# Fitting a minibinder to a BsuPI domain

A glutamate on a β-strand of the target, an intracellular proteinase inhibitor BsuPI domain-containing protein from Bacillaceae, hydrogen-bonds to the backbone at the start of a 70-residue minibinder's third helix. All structures and binding outcomes here are computed, with no measured affinity behind them.

Target sequence: MKTWNVLVGISLAFTLAACGGQADEEENQDIPAGGDSTMSGEWLFTVDQQLADDMLYVEMYIENDSEEAQTLTFPSQQLYEITLVNAQEEEVFRYSNEHMFAQSVTEKTYEPGETQDLREEIPTENIPAGSYMMTVELLVDDSVVESLSDPGTFTKSIEVEISESE

Starting binder: SLSSFNLEENRDLLIHIFERRLKRHGIEPSEALYEEFFRIVQSIVSADPHERRYFFGALPDRVEALLAAQ

Folding the sequences together gives this model.
Amino acid sequence: MKTWNVLVGISLAFTLAACGGQADEEENQDIPAGGDSTMSGEWLFTVDQQLADDMLYVEMYIENDSEEAQTLTFPSQQLYEITLVNAQEEEVFRYSNEHMFAQSVTEKTYEPGETQDLREEIPTENIPAGSYMMTVELLVDDSVVESLSDPGTFTKSIEVEISESE
Amino acid sequence: SLSSFNLEENRDLLIHIFERRLKRHGIEPSEALYEEFFRIVQSIVSADPHERRYFFGALPDRVEALLAAQ
């Protein structure tokens, strides 16, 4: 208990900055769940990308950020979509055009704090060099989207520069 | 090519990920722990892109190792 007195000023500043997550109550062990799961759709979803050797590496990070098990339902075997749109707003790549998917429903249940790392590799040899907006979406069922406090939780758009390889 | 990960844009997300793991382990935050966490992040960001293809794939194991040492 005493060990924290020295860090109060600095730790509090960090803690306050980290509270950007909303309704993030401390001490979930007690009335957290009072939780009443106002945020029962608490998820972290983010995307990272890396270009190397004419390959665009796309990483999708999913975490169940709640204190309860949560299930994602997908209407087909296609779990995500990835598009690249150029500066003229023309779509030059769409992941689903390159793949075939069974149309059966898929469900995945995540325990509290469980994570999943989905990875895709997009050859860029036939994608012109330039600036793109990459959009990545987890294709969760409408029932999942309707449960989210932010319906855009599972969609991220990031700028990507595609360069010519030597 | 260079890493595209933008640390400034992801700072709040990274702090949230770390604090969730501290809470799950019952570890109280400290300035030293945040400093160690961001050293891990910088180490991953600075790695050769051919070796660090996936940032989030590398992060959890490194963070768990830090917390296990507490």
């Amino acid at each position: 208990m005493k060990t924290w007195n020295v860090l109060v000023g600095i730790s509090l500043a960090f803690t306050l900055a980290a509270c950007g997550g909303q309704a993030d109550e401390e001490e979930n062990q007690d009335i957290p769940a009072g939780g009443d799961s106002t945020m029962s759709g608490e998820w972290l979803f983010t995307v990272d990308q890396q270009l190397a050797d004419d390959m665009l590496y796309v990483e999708m990070y999913i975490e169940n950020d709640s204190e309860e098990a949560q299930t994602l339902t997908f209407p087909s075997q296609q779990l995500y979509e990835i598009t690249l749109v150029n500066a003229q707003e023309e779509e030059v790549f769409r992941y689903s055009n390159e793949h075939m998917f069974a149309q059966s429903v898929t469900e995945k249940t995540y325990e509290p704090g469980e994570t999943q790392d989905l990875r895709e590799e997009i050859p860029t040899e036939n994608i012109p060099a330039g600036s793109y907006m990459m959009t990545v979406e987890l294709l969760v069922d409408d029932s999942v989207v309707e449960s989210l406090s932010d319906p855009g939780t599972f969609t991220k758009s990031i700028e990507v520069e595609i360069s010519e390889s030597e | 090519s260079l890493s595209s990960f933008n640390l400034e844009e992801n700072r709040d997300l990274l702090i949230h990920i770390f604090e969730r793991r501290l809470k799950r382990h019952g570890i109280e935050p400290s300035e030293a722990l945040y400093e160690e966490f961001f050293r891990i992040v910088q180490s991953i960001v600075s790695a050769d892109p051919h070796e660090r293809r996936y940032f989030f794939g590398a992060l959890p194991d490194r963070v768990e190792a830090l917390l296990a040492a507490q």

That glutamate is target Glu59, and the surface around it mixes acidic residues with tyrosines. Every replacement is made in the binder, and each trial is compared with the best design so far, initially the starting binder.

## Trial 1

Glu19→Asn with Arg52→Tyr would impair predicted recognition of the target. True?

True, and severely. Binder Arg52 forms a salt bridge with target Asp48 and a hydrogen bond to target Gln50, while binder Glu19 has no lasting contact. The variant cannot be placed reliably on the target. Losing the positive charge is a plausible cause, though the two replacements are not tested separately.

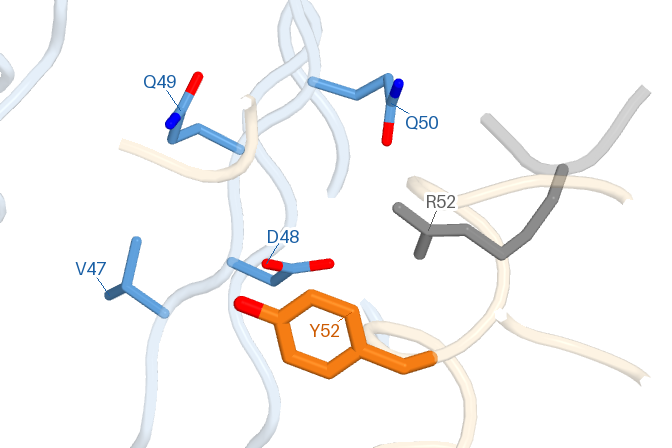
Arg52→Tyr on the earlier pose, with the old side chain gray, the new one orange and target residues, including Asp48 and Gln50, blue. Each close-up shows one of several predicted models, with close polar atoms joined by dashes; the discussion ignores those that don't recur across predictions.

## Trial 2

How do Arg20→Tyr and Pro29→Glu affect the computed favourability of binding?

It drops sharply, leaving no dependable pose. Binder Arg20, on the first helix, forms salt bridges with target loop residues Asp65 and Glu67 and hydrogen-bonds to the Asp65 backbone. Tyrosine cannot pair with those charges. Binder Pro29 has no steady contact, but replacing it could alter its loop.

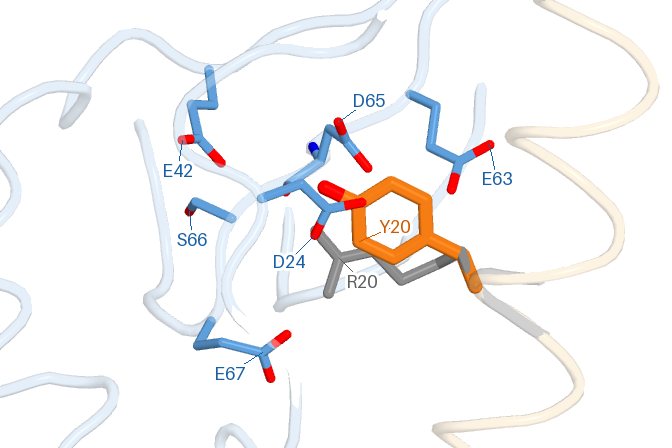
Arg20→Tyr on the earlier pose, near target Asp65 and Glu67.

## Trial 3

Do Lys23→Arg and Gly57→Asn weaken or strengthen modelled binding?

They weaken it greatly, and the pose becomes uncertain. Binder Lys23 has no regular partner, whereas the backbone of binder Gly57 hydrogen-bonds to target Glu59 and Asp117. So close an approach may leave no room for a side chain.

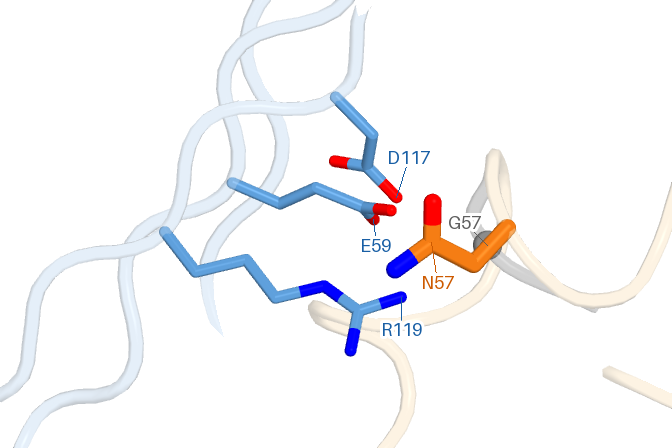
Gly57→Asn on the earlier pose, near target Glu59, Asp117 and Arg119.

## Trial 4

Arg52→Lys with Phe56→Val would impair predicted recognition. True?

True, by a wide margin, and no reliable pose emerges. Binder Phe56, on the third helix, lies against target Thr46, Asp48, Glu59 and Tyr61. Valine has less reach and suits helices poorly, which may explain the loss. Lysine keeps the charge at binder position 52, but its different hydrogen bonding could also contribute.

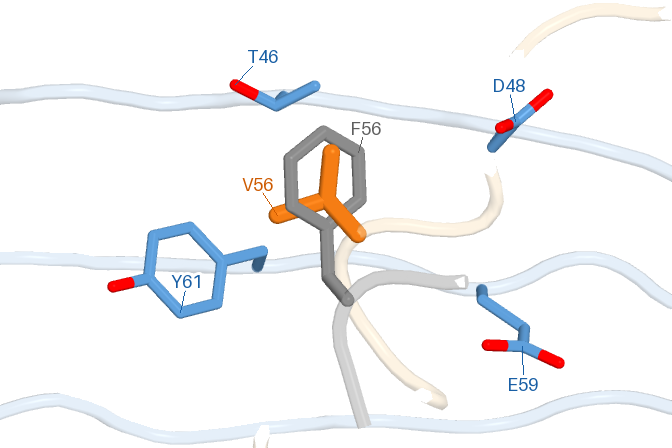
Phe56→Val with target Thr46, Asp48, Glu59 and Tyr61.

## Trial 5

What do Ile17→Val and Arg21→Leu do to the computed favourability of binding?

It falls steeply, with no trustworthy pose. These first-helix residues only graze the target, Ile17 at target Leu44, Tyr61 and Glu63, and Arg21 at target Tyr61, Glu63 and Thr115. Such light contacts do not explain so large a loss, though removing a positive charge near Glu63 may matter.

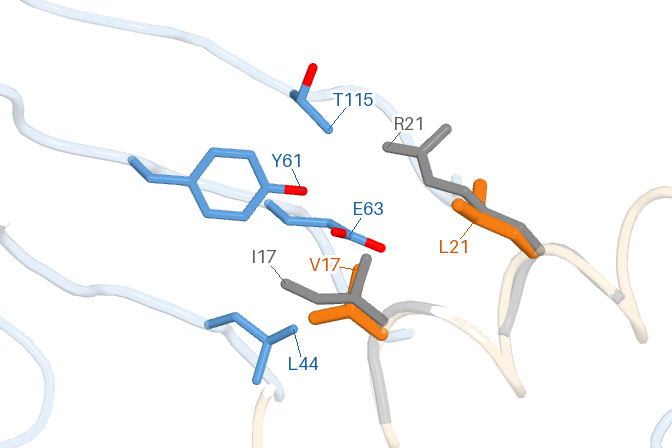
Ile17→Val and Arg21→Leu on the earlier pose, near target Leu44, Tyr61 and Glu63.

## Trial 6

Is modelled binding weaker or stronger with Pro29→Val and Phe56→Asn?

It is much weaker, and the binder's placement is unresolved. Like valine, asparagine is probably too short to cover the target surface around Tyr61 where binder Phe56 rests. An indirect effect from losing the binder's loop proline remains possible.

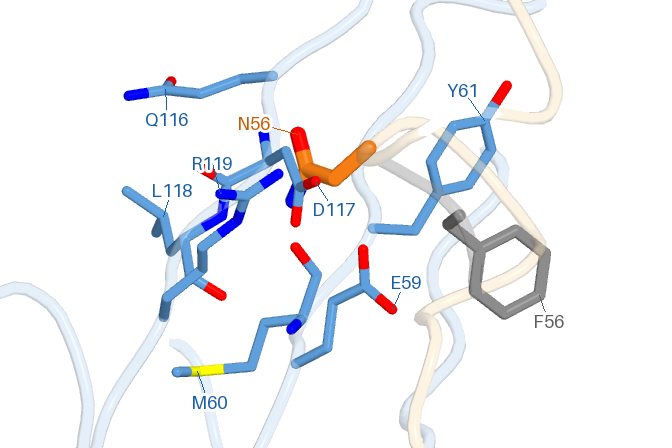
Phe56→Asn on the earlier pose, near target Glu59 and Tyr61.

## Trial 7

Arg20→Phe with Tyr54→Leu would impair predicted recognition. True?

True, it suffers badly, and no credible pose remains. Binder Tyr54, in the loop before the third helix, rests on target Tyr57, Glu59 and Arg119 and hydrogen-bonds to Glu121. Leucine lacks its ring and hydroxyl, while phenylalanine cannot make the salt bridges of binder Arg20. Either loss could be responsible.

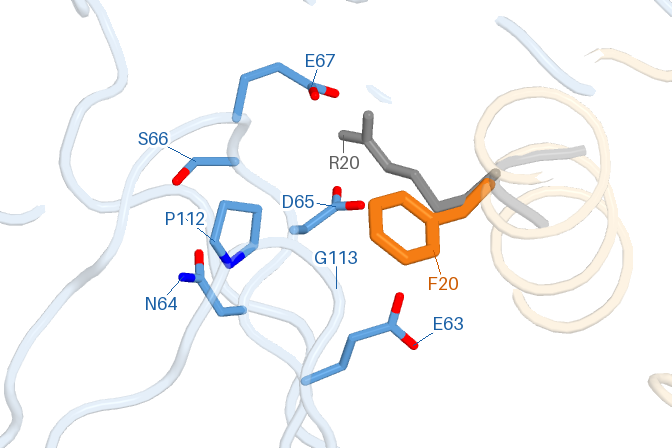
Arg20→Phe on the earlier pose, near target Glu63, Asp65 and Glu67.

## Trial 8

How does the computed favourability of binding respond to Arg20→Lys and Arg53→Gln?

It is essentially unaffected, so neither replacement is kept. In a shifted pose, binder Lys20 retains the salt bridge and backbone hydrogen bond to target Asp65, though not the bridge to Glu67. Binder Gln53 leans on target Tyr57 as arginine does. Charge therefore seems to matter more at position 20 than at 53.

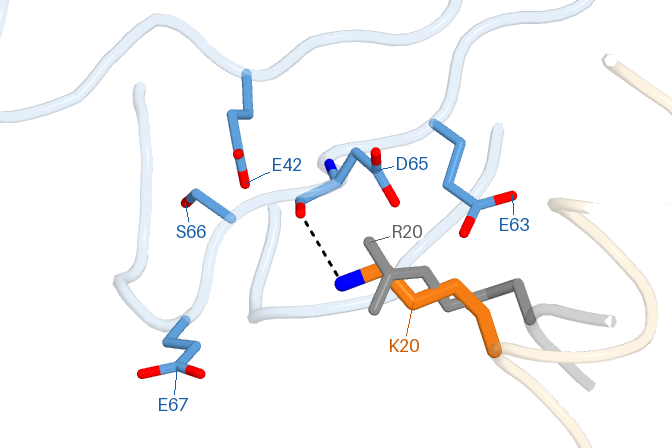
Arg20→Lys with target Asp65 and Glu67.

## Trial 9

Do Arg53→Trp and Tyr54→Ile weaken or strengthen modelled binding?

They weaken it. Both original loop residues touch target Tyr57, and the variant's pose is too uncertain to assign new contacts. Isoleucine cannot reproduce tyrosine's hydrogen bond to target Glu121, and tryptophan may crowd the loop.

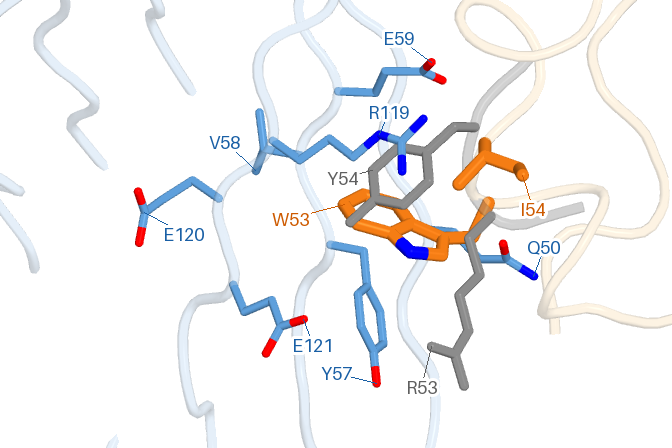
Arg53→Trp and Tyr54→Ile with target Tyr57, Arg119 and Glu121.

## Trial 10

Arg20→Ala with Glu28→Gln would impair predicted recognition. True?

True, and heavily, with no convincing pose. Binder Glu28 sits in a loop without a stable target contact, so suspicion falls on position 20. Alanine adds no bulk, which suggests that the fault it shares with tyrosine and phenylalanine is the missing charge opposite target Asp65.

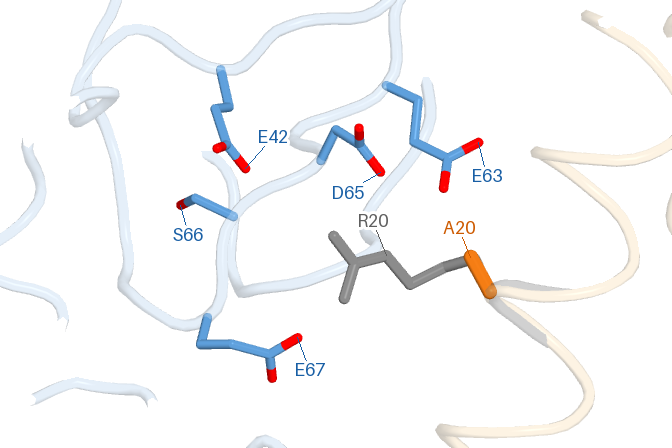
Arg20→Ala on the earlier pose, near target Asp65 and Glu67.

## Trial 11

How is the computed favourability of binding affected by Arg11→Met and Phe55→His?

It goes far down, and the pose is no longer well defined. Binder Arg11 has no persistent contact, and binder Phe55 bonds to target Glu59 through its backbone, which histidine also has. The contacts leave this unexplained, though the phenyl ring may help position the third helix.

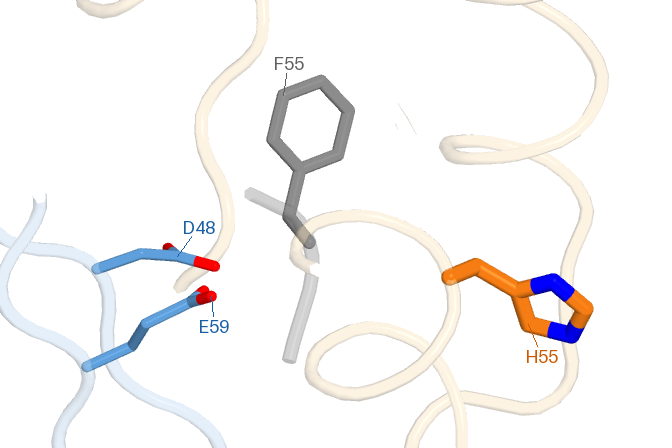
Phe55→His on the earlier pose, near target Asp48 and Glu59.

## Trial 12

Do Leu2→Ala and Glu28→Ala weaken or strengthen modelled binding?

They strengthen it, and both are carried forward. Before and after, binder residue 2 just brushes target Gln50 and binder residue 28 has no steady partner. The pose shifts, however, and binder Arg24 gains a salt bridge with target Glu67 and a hydrogen bond to the backbone of target Ser66. The benefit appears indirect, perhaps helped by removing a negative charge from a binder facing an acidic target.

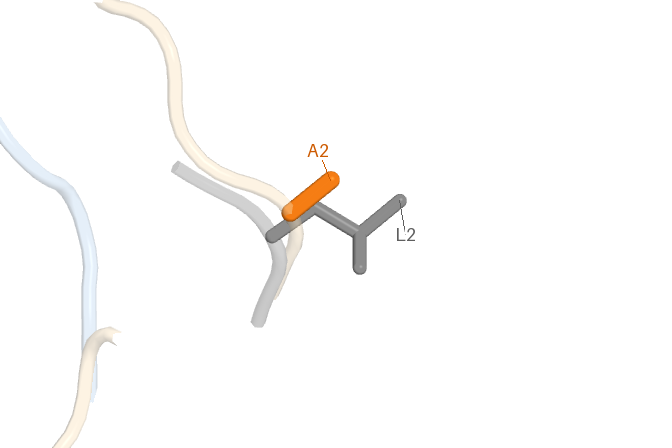
Leu2→Ala, with no target residue near enough to draw.

## Trial 13

His50→Arg with Pro60→His would impair predicted recognition. True?

Not true; it improves, and this becomes the best design so far. In the binder's loop, His50 hydrogen-bonds to target Asp53, whereas Arg50 lies against it and forms a salt bridge. Binder His60 lightly touches target Thr115, where proline has no steady contact. The pose moves, and binder Arg21 loses a salt bridge it had acquired with target Glu63. The gain could come from the new charge pair, from freeing the third helix of proline, or both.

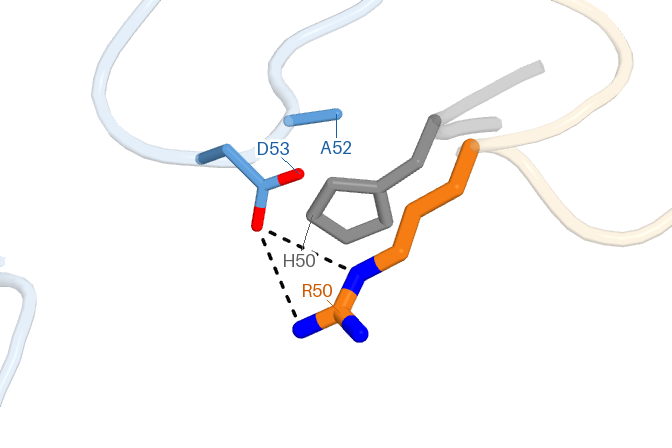
His50→Arg with target Ala52 and Asp53.

## Trial 14

What happens to the computed favourability of binding with Glu19→Trp and Arg20→Lys?

It stays about level, and neither is kept. Binder residue 19 still has no lasting contact. As the pose adjusts, binder Lys20 keeps salt bridges with target Asp65 and Glu67 but lacks the one arginine now makes with Glu63. Again, either positive side chain seems to serve.

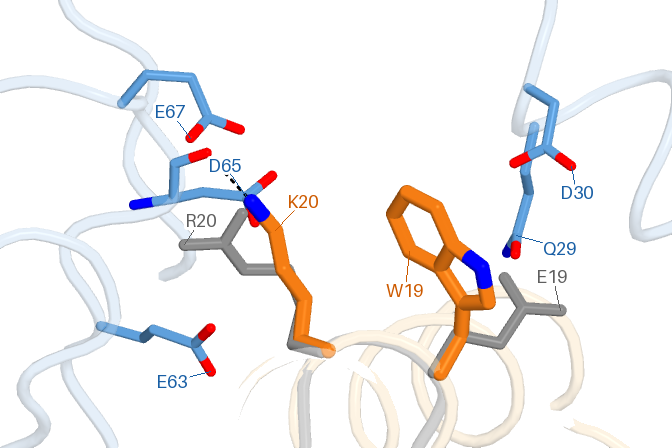
Arg20→Lys and Glu19→Trp, with the old binder laid onto the new pose, near target Glu63, Asp65 and Glu67.

## Trial 15

Is modelled binding weakened or strengthened by Ile17→Phe and Glu19→Tyr?

It is greatly weakened. In the best design so far, binder Ile17 nestles against target Leu44 and Tyr61; Phe17 keeps only Tyr61. The pose shifts, restoring the bridge from binder Arg21 to target Glu63 without rescuing the result. Binder position 19 has no regular partner and tolerates tryptophan in trial 14, so a poor fit at 17 is the likelier cause.

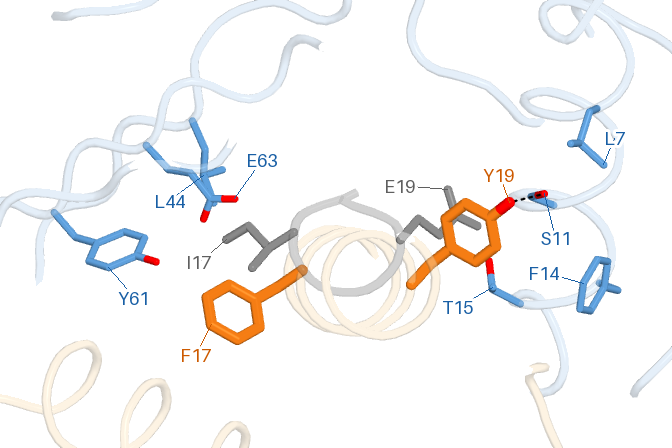
Ile17→Phe and Glu19→Tyr with target Leu44, Tyr61 and Glu63.

## Trial 16

Phe38→Trp with Phe56→Arg would impair predicted recognition. True?

Not true; it improves, and both are kept. Binder Arg56 gives up phenylalanine's packing against target Thr46, Asp48 and Glu59, but still lies on Tyr61, keeps its backbone bond to Glu59 and adds a salt bridge with Glu63. Arginine plausibly offers the reach that valine and asparagine lack, plus a complementary charge. Binder residue 38, on the second helix, has no steady contact in either form but could contribute indirectly.

In the shifted pose, binder Arg21 bonds to target Glu63 and the Gly113 backbone, and binder His60 hydrogen-bonds to target Tyr61. Binder Leu13, Ile17 and Arg20 lose their packing against target Thr46, Tyr61 and Asp65, respectively.

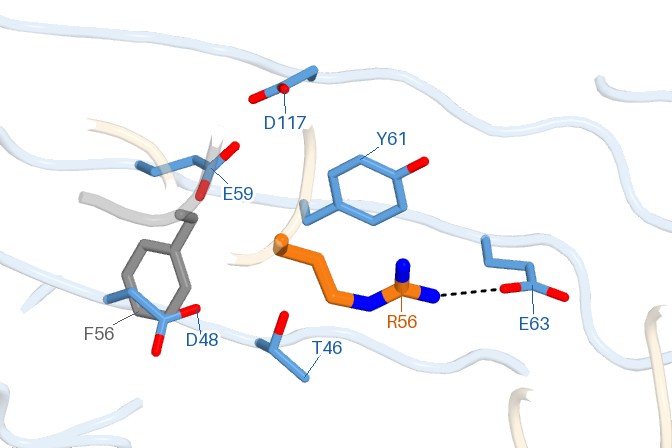
Phe56→Arg with target Glu59, Tyr61 and Glu63.

## What this target wants

The best design overall comes from trial 16 and is predicted to bind far better than the start, with a confidently modelled interface. It carries Leu2→Ala, Glu28→Ala, Phe38→Trp, His50→Arg, Phe56→Arg and Pro60→His.

Final binder: SASSFNLEENRDLLIHIFERRLKRHGIAPSEALYEEFWRIVQSIVSADPRERRYFRGALHDRVEALLAAQ

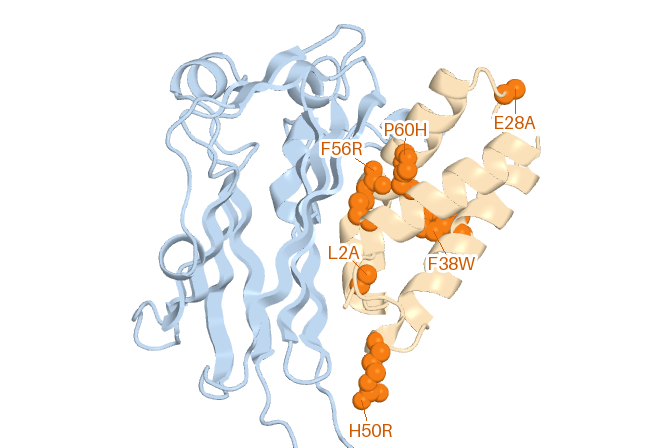
The final complex, with the target pale blue, the binder pale orange and side chains that differ from the start as orange spheres.

The predictions favour positive side chains facing the target's acids: arginine or lysine at binder position 20 for Asp65 and Glu67, and arginine at 21 and 56 for Glu63, at 24 for Glu67 and at 50 for Asp53. They also favour keeping the backbone of binder residues 55 to 57 against target Glu59, with phenylalanine at 55 and glycine at 57. Binder Tyr54 covers target Tyr57 and Arg119, while binder Arg56 and His60 cover target Tyr61.

Because the replacements come in pairs, individual lessons remain inferences. With that caution, the predictions favour avoiding uncharged residues at binder positions 20, 21 and 52, short side chains at 56, aliphatic ones at 54, and either valine or phenylalanine in place of Ile17.